# Fitting a helical minibinder to a bAvd-like domain

The site on this target, a bAvd-like domain-containing protein from Alphaproteobacteria, poses a problem of mixed chemistry. Its helices and loops set hydrophobic side chains among polar and charged ones, and a binder must repay the cost of displacing water from whatever it covers. Our candidate is a 71-residue minibinder that presents two helices and their connecting loop.

Target sequence: MIVRDDNSATEALAIVEKYEAFVTYLYPILQNSPRKHGVLRDTVLAQMFTPIGGLYHAAKSRQISRLFAIDAEFATLRALLRFLARGEIKILTPHQHVTALALLAQPGGMLNAWQKKLAASGTNRVPHAAGVRKGEAGQ

Starting binder: NDDDEDEERKQEIYKALQEMAEIYEIVISAIQKVIDSDDYDDEVKKAAFDLKLELQNKRDNVRIKMPAVLQ

Computed backbone of the complex, before any changes:
Amino acid sequence: MIVRDDNSATEALAIVEKYEAFVTYLYPILQNSPRKHGVLRDTVLAQMFTPIGGLYHAAKSRQISRLFAIDAEFATLRALLRFLARGEIKILTPHQHVTALALLAQPGGMLNAWQKKLAASGTNRVPHAAGVRKGEAGQ
Amino acid sequence: NDDDEDEERKQEIYKALQEMAEIYEIVISAIQKVIDSDDYDDEVKKAAFDLKLELQNKRDNVRIKMPAVLQ
């Protein structure tokens, strides 16, 4: 029997890859922001890196509850991006704001799909009955 | 059994909602530093206050759901 964990690890890696595109885009913009915005910059940087560890943790645990925490982290990032783009702040231009949201939307959509799969799936994640292990699924 | 699995799932959901609310609290606290800062003018502070209210509403919506999960 071949032990397989490739679907969960593969989903986490795919989401992280898309999310890293968002990080790569936003990071230099934050680093070029005026020094007076130190509190905002530190806040966004901290919130920007937290989801990566959470995604790998969720893949290992396969608990839908851990995906809820990442969803909240993405929600705070969207709110922060909107704040950074306000005319009073202007750390993001309108184009940069739209671009950052588009880049974040891809891993956001993948996360939502993963949440729905886990919530709906009784056949893909229930190792069950009589100790039988399902190490493979039809792909 | 099914009762034990249901209770475990309820506790996991409760914990997840608790973690979501804490994430909002962390960002609320950081935004409060902008509101309290002498480095920002009133227009920025008003914008920060609006963001704080939005995040507080998100946190409160999560907290409202927490007691029902354990029923």

Every structure, gain, loss and tie described here is computed, not measured. Each variant is built on the best design so far, the incumbent, and compared with it. Mutations always refer to the binder.

## 1. E12L

Set against the starting design, the E12L variant is predicted to bind less well. In the binder's first helix, E12 only grazes target Q63 and S65, and with leucine there the complex cannot be placed reliably. Such marginal contacts do not explain the loss, and E12 stays.

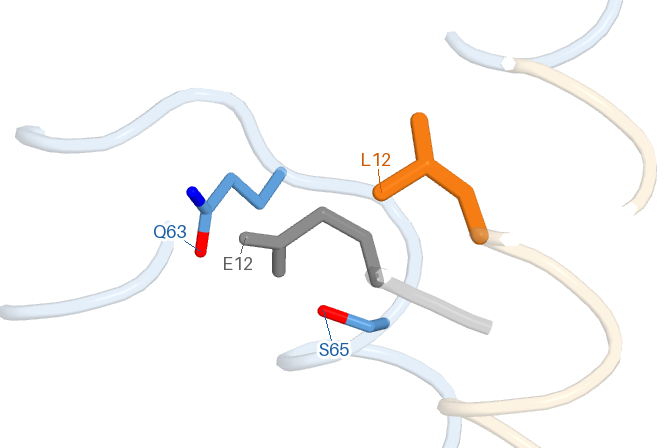
E12L near target Q63 and S65, with the old side chain in gray, the new one in orange and target residues in blue. Here and below, any dashes link polar atoms that lie close in one sampled model; the text goes by what most predictions agree on, which may be fewer bonds.

## 2. A47I

The computed call for A47I is that binding is flat. In the second helix, binder A47 rests against target F83 and R86. Isoleucine keeps both partners and also reaches target E88, so the extra bulk seems tolerated but earns nothing. We keep alanine.

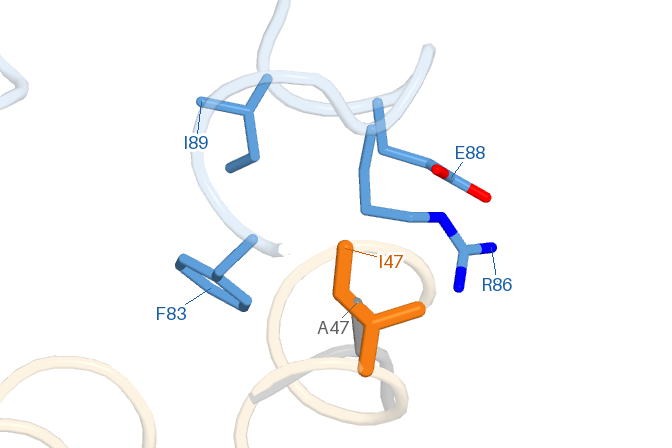
A47I with target F83, R86, E88 and I89.

## 3. I23N

From what the model says, I23N likely enhances binding by a wide margin. Binder I23, in the first helix, lies against target A69, A72 and E73, whereas asparagine hydrogen-bonds to target Q47. The pose shifts as well. Binder E12, M20 and K33 pick up target Q63, A69 and V39 respectively, while binder A16 leaves target F68 and binder Y24 leaves target A72 and T76.

My reading is that a small amide suits this partly polar patch better than a branched hydrocarbon, though the new seating may supply some of the gain. This variant becomes the incumbent.

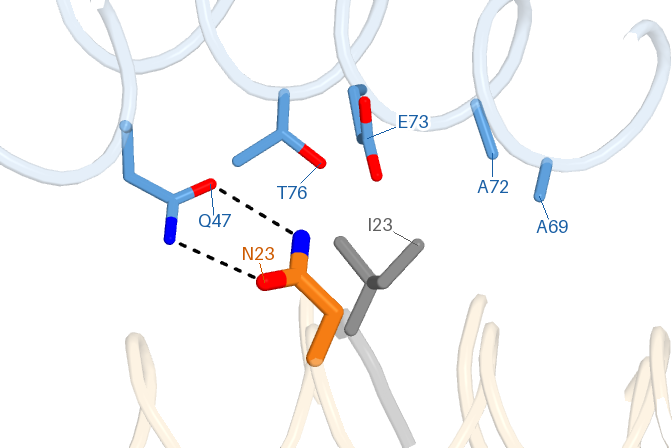
I23N among target Q47, A69, A72, E73 and T76.

## 4. A47K

Carrying A47K, the binder is expected to bind far worse than the incumbent. Alanine sits against target F83 and R86, and the lysine variant has no dependable docking geometry. A long, positive side chain probably fits badly between an aromatic ring and an arginine. Since isoleucine is tolerated in the starting design, I suspect charge or length more than bulk alone. A47 stays.

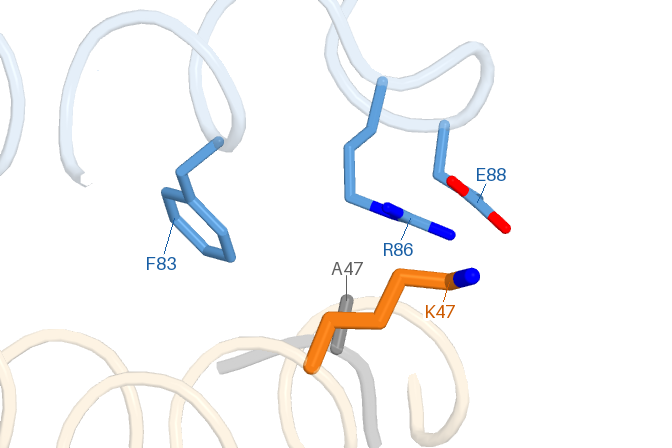
A47K beside target F83, R86 and E88.

## 5. L51S

With L51S in place, the binder is predicted to fall far short of the incumbent. Binder L51, a turn along from position 47, covers target A79 and F83. With serine, the model settles on no convincing arrangement. A short hydroxyl side chain presumably cannot replace leucine's hydrophobic cover, and leucine is retained.

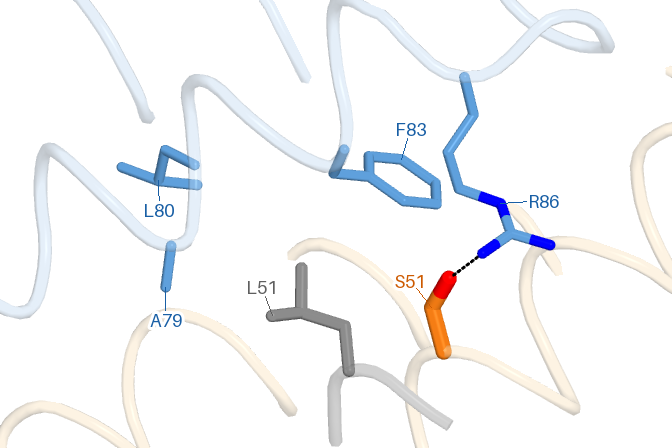
L51S with target A79, L80, F83 and R86.

## 6. A16I

Compared with the incumbent, the A16I variant has superior modelled binding. In the first helix, alanine contacts only target S65, while isoleucine reaches target R66 too. Arginine has a hydrocarbon stem below its charged tip, and a larger nonpolar neighbour plausibly gains by lying along it. A16I is carried forward with I23N.

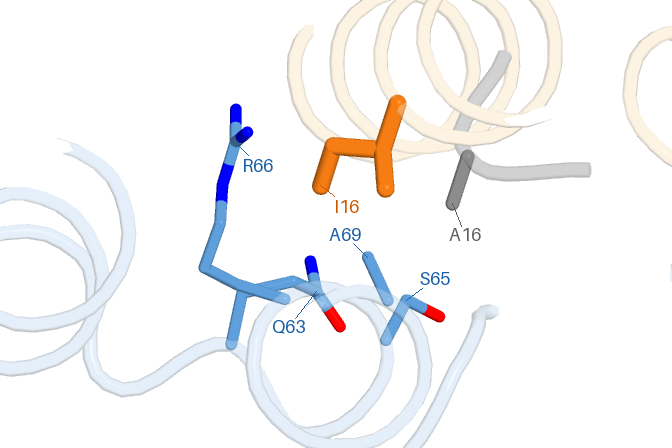
A16I facing target Q63, S65, R66 and A69.

## 7. D41S

For D41S, the prediction is that binding stays level. Binder D41, in the loop, has no lasting partner, whereas serine makes backbone and side-chain hydrogen bonds with target E88. Binder V34 and V44 both gain target F83. Meanwhile, binder V44 loses target I89, and binder E43 loses its contact with the similarly charged target E88.

These changes may offset one another, or the new hydrogen bonds may be worth little more than bonds to water. The incumbent is unchanged.

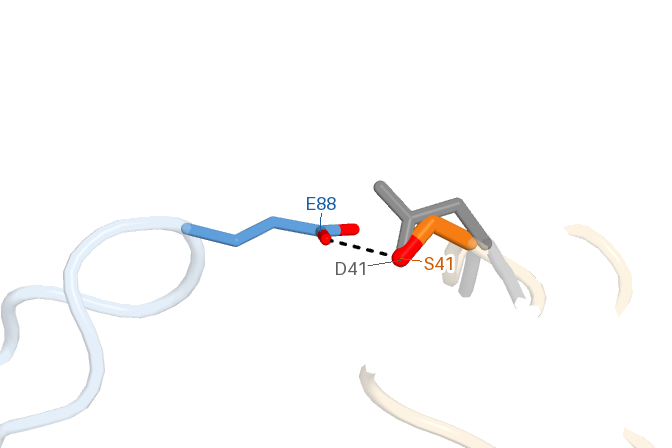
D41S next to target E88.

## 8. N23I and D41S

According to the model, N23I with D41S likely diminishes binding severely. Isoleucine cannot make the hydrogen bond from binder N23 to target Q47, and the complex is too uncertain to assign contacts to either new residue. Because D41S alone is neutral on this same incumbent, the evidence points to N23I, consistent with variant 3. Neither mutation is kept.

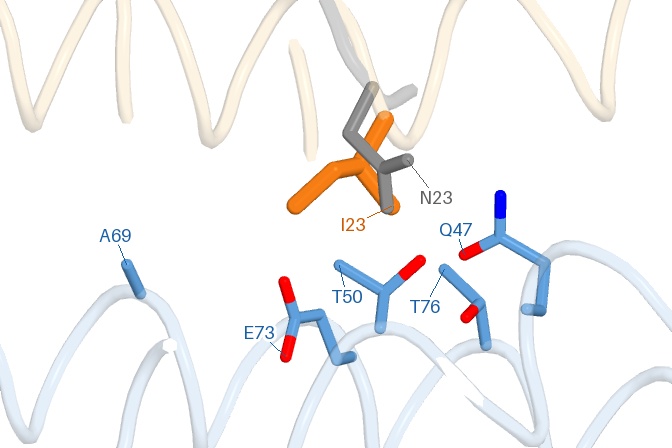
N23I with target Q47, T50, A69, E73 and T76.

## 9. I16E

The binder carrying I16E is predicted to bind worse than the incumbent. Isoleucine lies against target S65 and R66. Glutamate keeps the arginine contact and adds a salt bridge to it, but loses the serine. I infer that the ion pair does not repay the lost packing and the cost of desolvating a carboxylate. I16 stays.

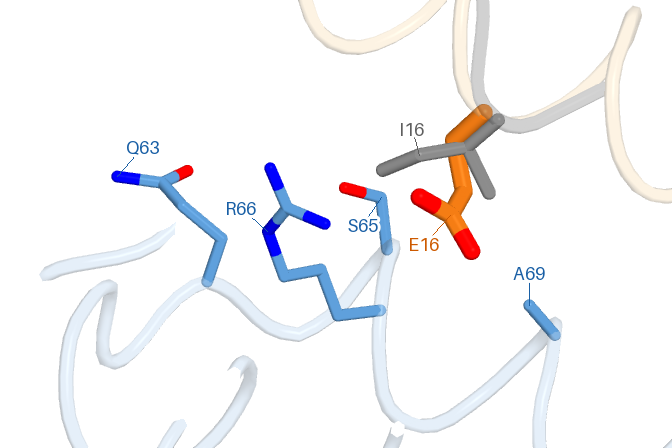
I16E near target Q63, S65, R66 and A69.

## 10. E12Q

With E12Q in place, the binder matches the incumbent in computed binding. Glutamate just brushes target S61 and Q63, while glutamine settles against Q63 and hydrogen-bonds to it. Water probably competes well for such a bond at the interface margin. The mutation is not adopted.

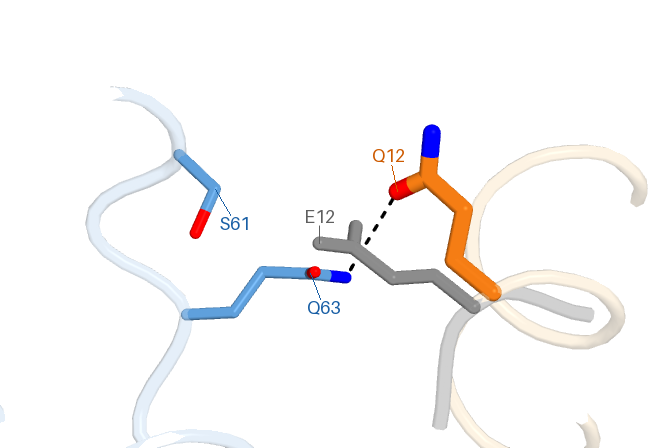
E12Q beside target S61 and Q63.

## 11. I31M and D41S

When the variant with I31M and D41S is set against the incumbent, its predicted binding is stronger. Binder I31, in the first helix, scarcely reaches target L40 and L80, whereas methionine lies against target F83. Binder S41 again forms its hydrogen bonds with target E88, and binder E43 again leaves that glutamate. Target I89 exchanges binder V44 for binder Y40.

Since D41S alone is neutral, the flexible methionine reaching the aromatic ring is the likelier source of the gain. I31M is not tested alone, however, so the two may cooperate. Both enter the incumbent.

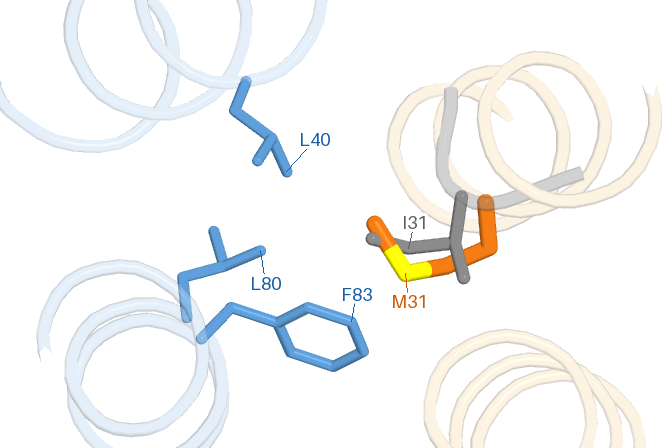
I31M with target L40, L80 and F83.

## 12. K58Y and K65Y

The call for K58Y with K65Y is that modelled binding is unchanged. Both sit in the second helix. Binder K58 skims target E136 and Q139, and its replacement finds no consistent partner. At binder position 65, a salt bridge to target E136 gives way to tyrosine contacts with target P127 and A129. This could be an even trade, but the paired mutations hide their separate effects. Both lysines remain.

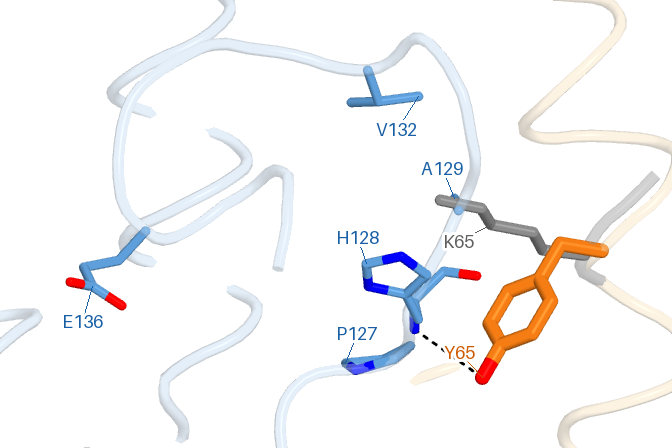
K65Y among target P127, H128, A129, V132 and E136.

## 13. I16R

The model indicates that I16R likely weakens binding greatly. Like isoleucine, arginine touches target S65 and R66, but it brings its positive charge close to that of R66. Binder I13 also loses target Q63, although binder A47 gains target R86. Repulsion is a plausible cause, and since glutamate also loses here, the position seems to prefer an uncharged, hydrophobic side chain. We keep I16.

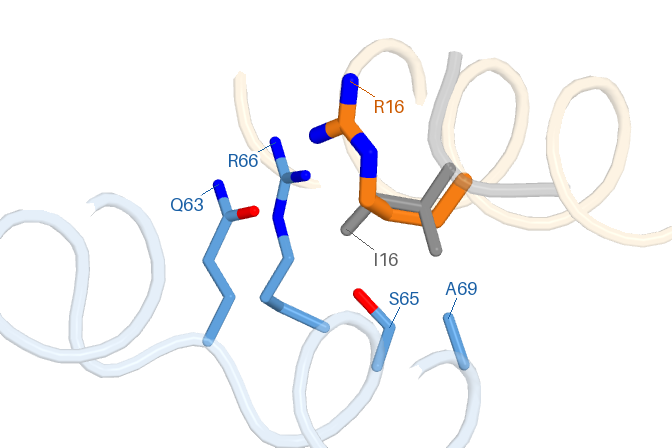
I16R facing target Q63, S65, R66 and A69.

## 14. M31K

Carrying M31K, the binder is computed to bind much more weakly than the incumbent. Methionine contacts target F83, while the lysine variant yields no trustworthy placement. The side chains have similar reach, so the likely problem is burying a charge near target L40, L80 and F83. M31 stays.

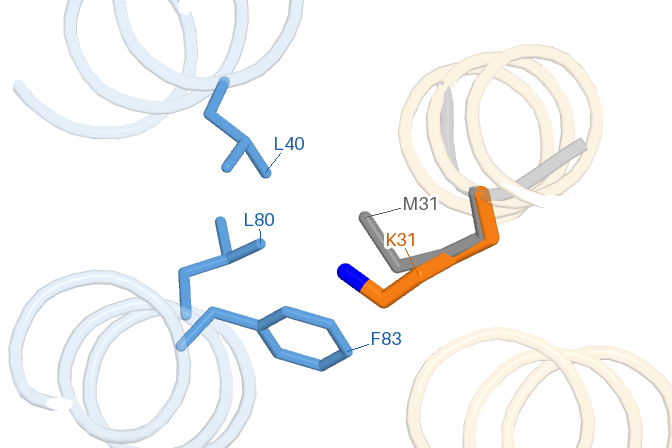
M31K laid onto the earlier design's pose, with target L40, L80 and F83.

## 15. E54S

With E54S in place, the binder is predicted to equal the incumbent. Binder E54, in the second helix, forms a salt bridge with target R82 in the starting design but has no stable partner in the incumbent. Serine has none either, so there is apparently little to lose or gain. E54 is retained.

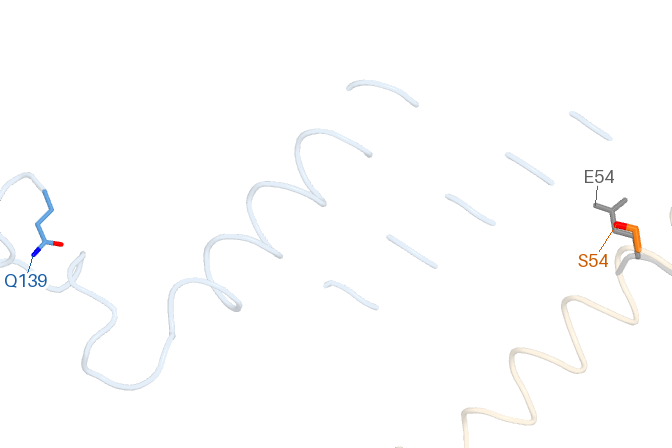
E54S with target Q139.

## 16. E12L

Set against the present incumbent, the E12L variant is indistinguishable in predicted binding. Glutamate and leucine both lean on target Q63. The same mutation hurts the starting design, so its effect depends on context, and perhaps a better-anchored helix is less sensitive at its margin. The incumbent stands.

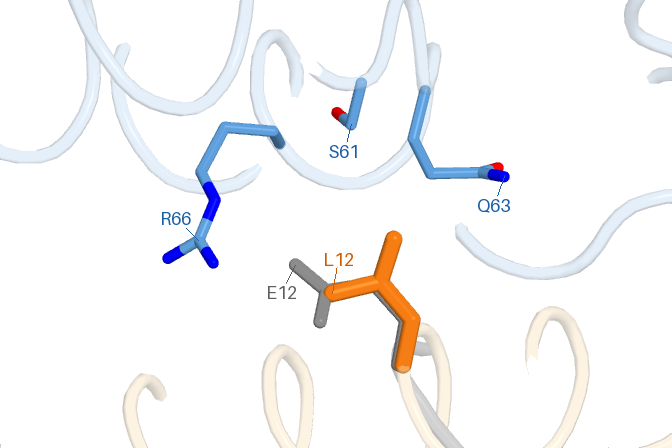
E12L near target S61, Q63 and R66.

## The resulting design

The overall best is variant 11, which carries A16I, I23N, I31M and D41S. It is predicted to bind far better than the start, and its interface is modelled with confidence.

Final binder: NDDDEDEERKQEIYKILQEMAENYEIVISAMQKVIDSDDYSDEVKKAAFDLKLELQNKRDNVRIKMPAVLQ

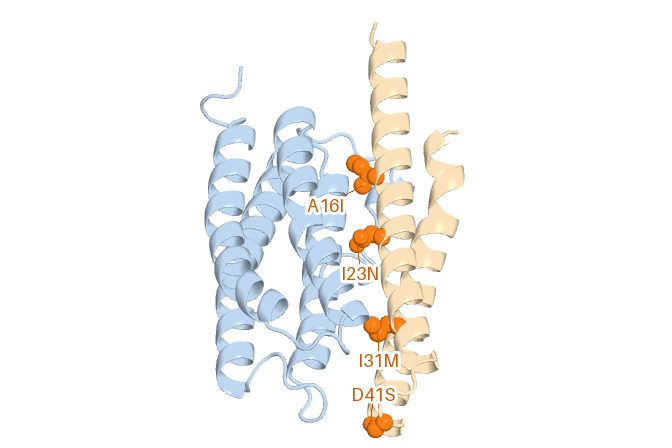
The whole final complex, with the target in pale blue, the binder in pale orange and side chains that differ from the start as orange spheres.

## What this target wants

The predictions favor a largely hydrophobic binder face with a well-placed polar residue: asparagine at position 23, hydrogen-bonded to target Q47. Nearby, binder V27 rests on target T43, Q47, T76 and L80, though no variant tests it. Position 16 does best with a substantial nonpolar side chain, here isoleucine, against target S65 and R66.

Target F83 is the hydrophobic focus, gathering binder M31, A47, A48 and L51. The favored pattern is methionine at 31, a nonpolar residue at 47, where alanine suffices, and leucine at 51. Binder S41 ties the loop to target E88, but shows a predicted gain only in company with M31.

The predictions argue against isoleucine at 23, either charge at 16, lysine at 31 or 47, and serine at 51. The mutations tried at 12, 54, 58 and 65 offer no advantage, and an added hydrogen bond or salt bridge is not by itself a reason to expect tighter binding.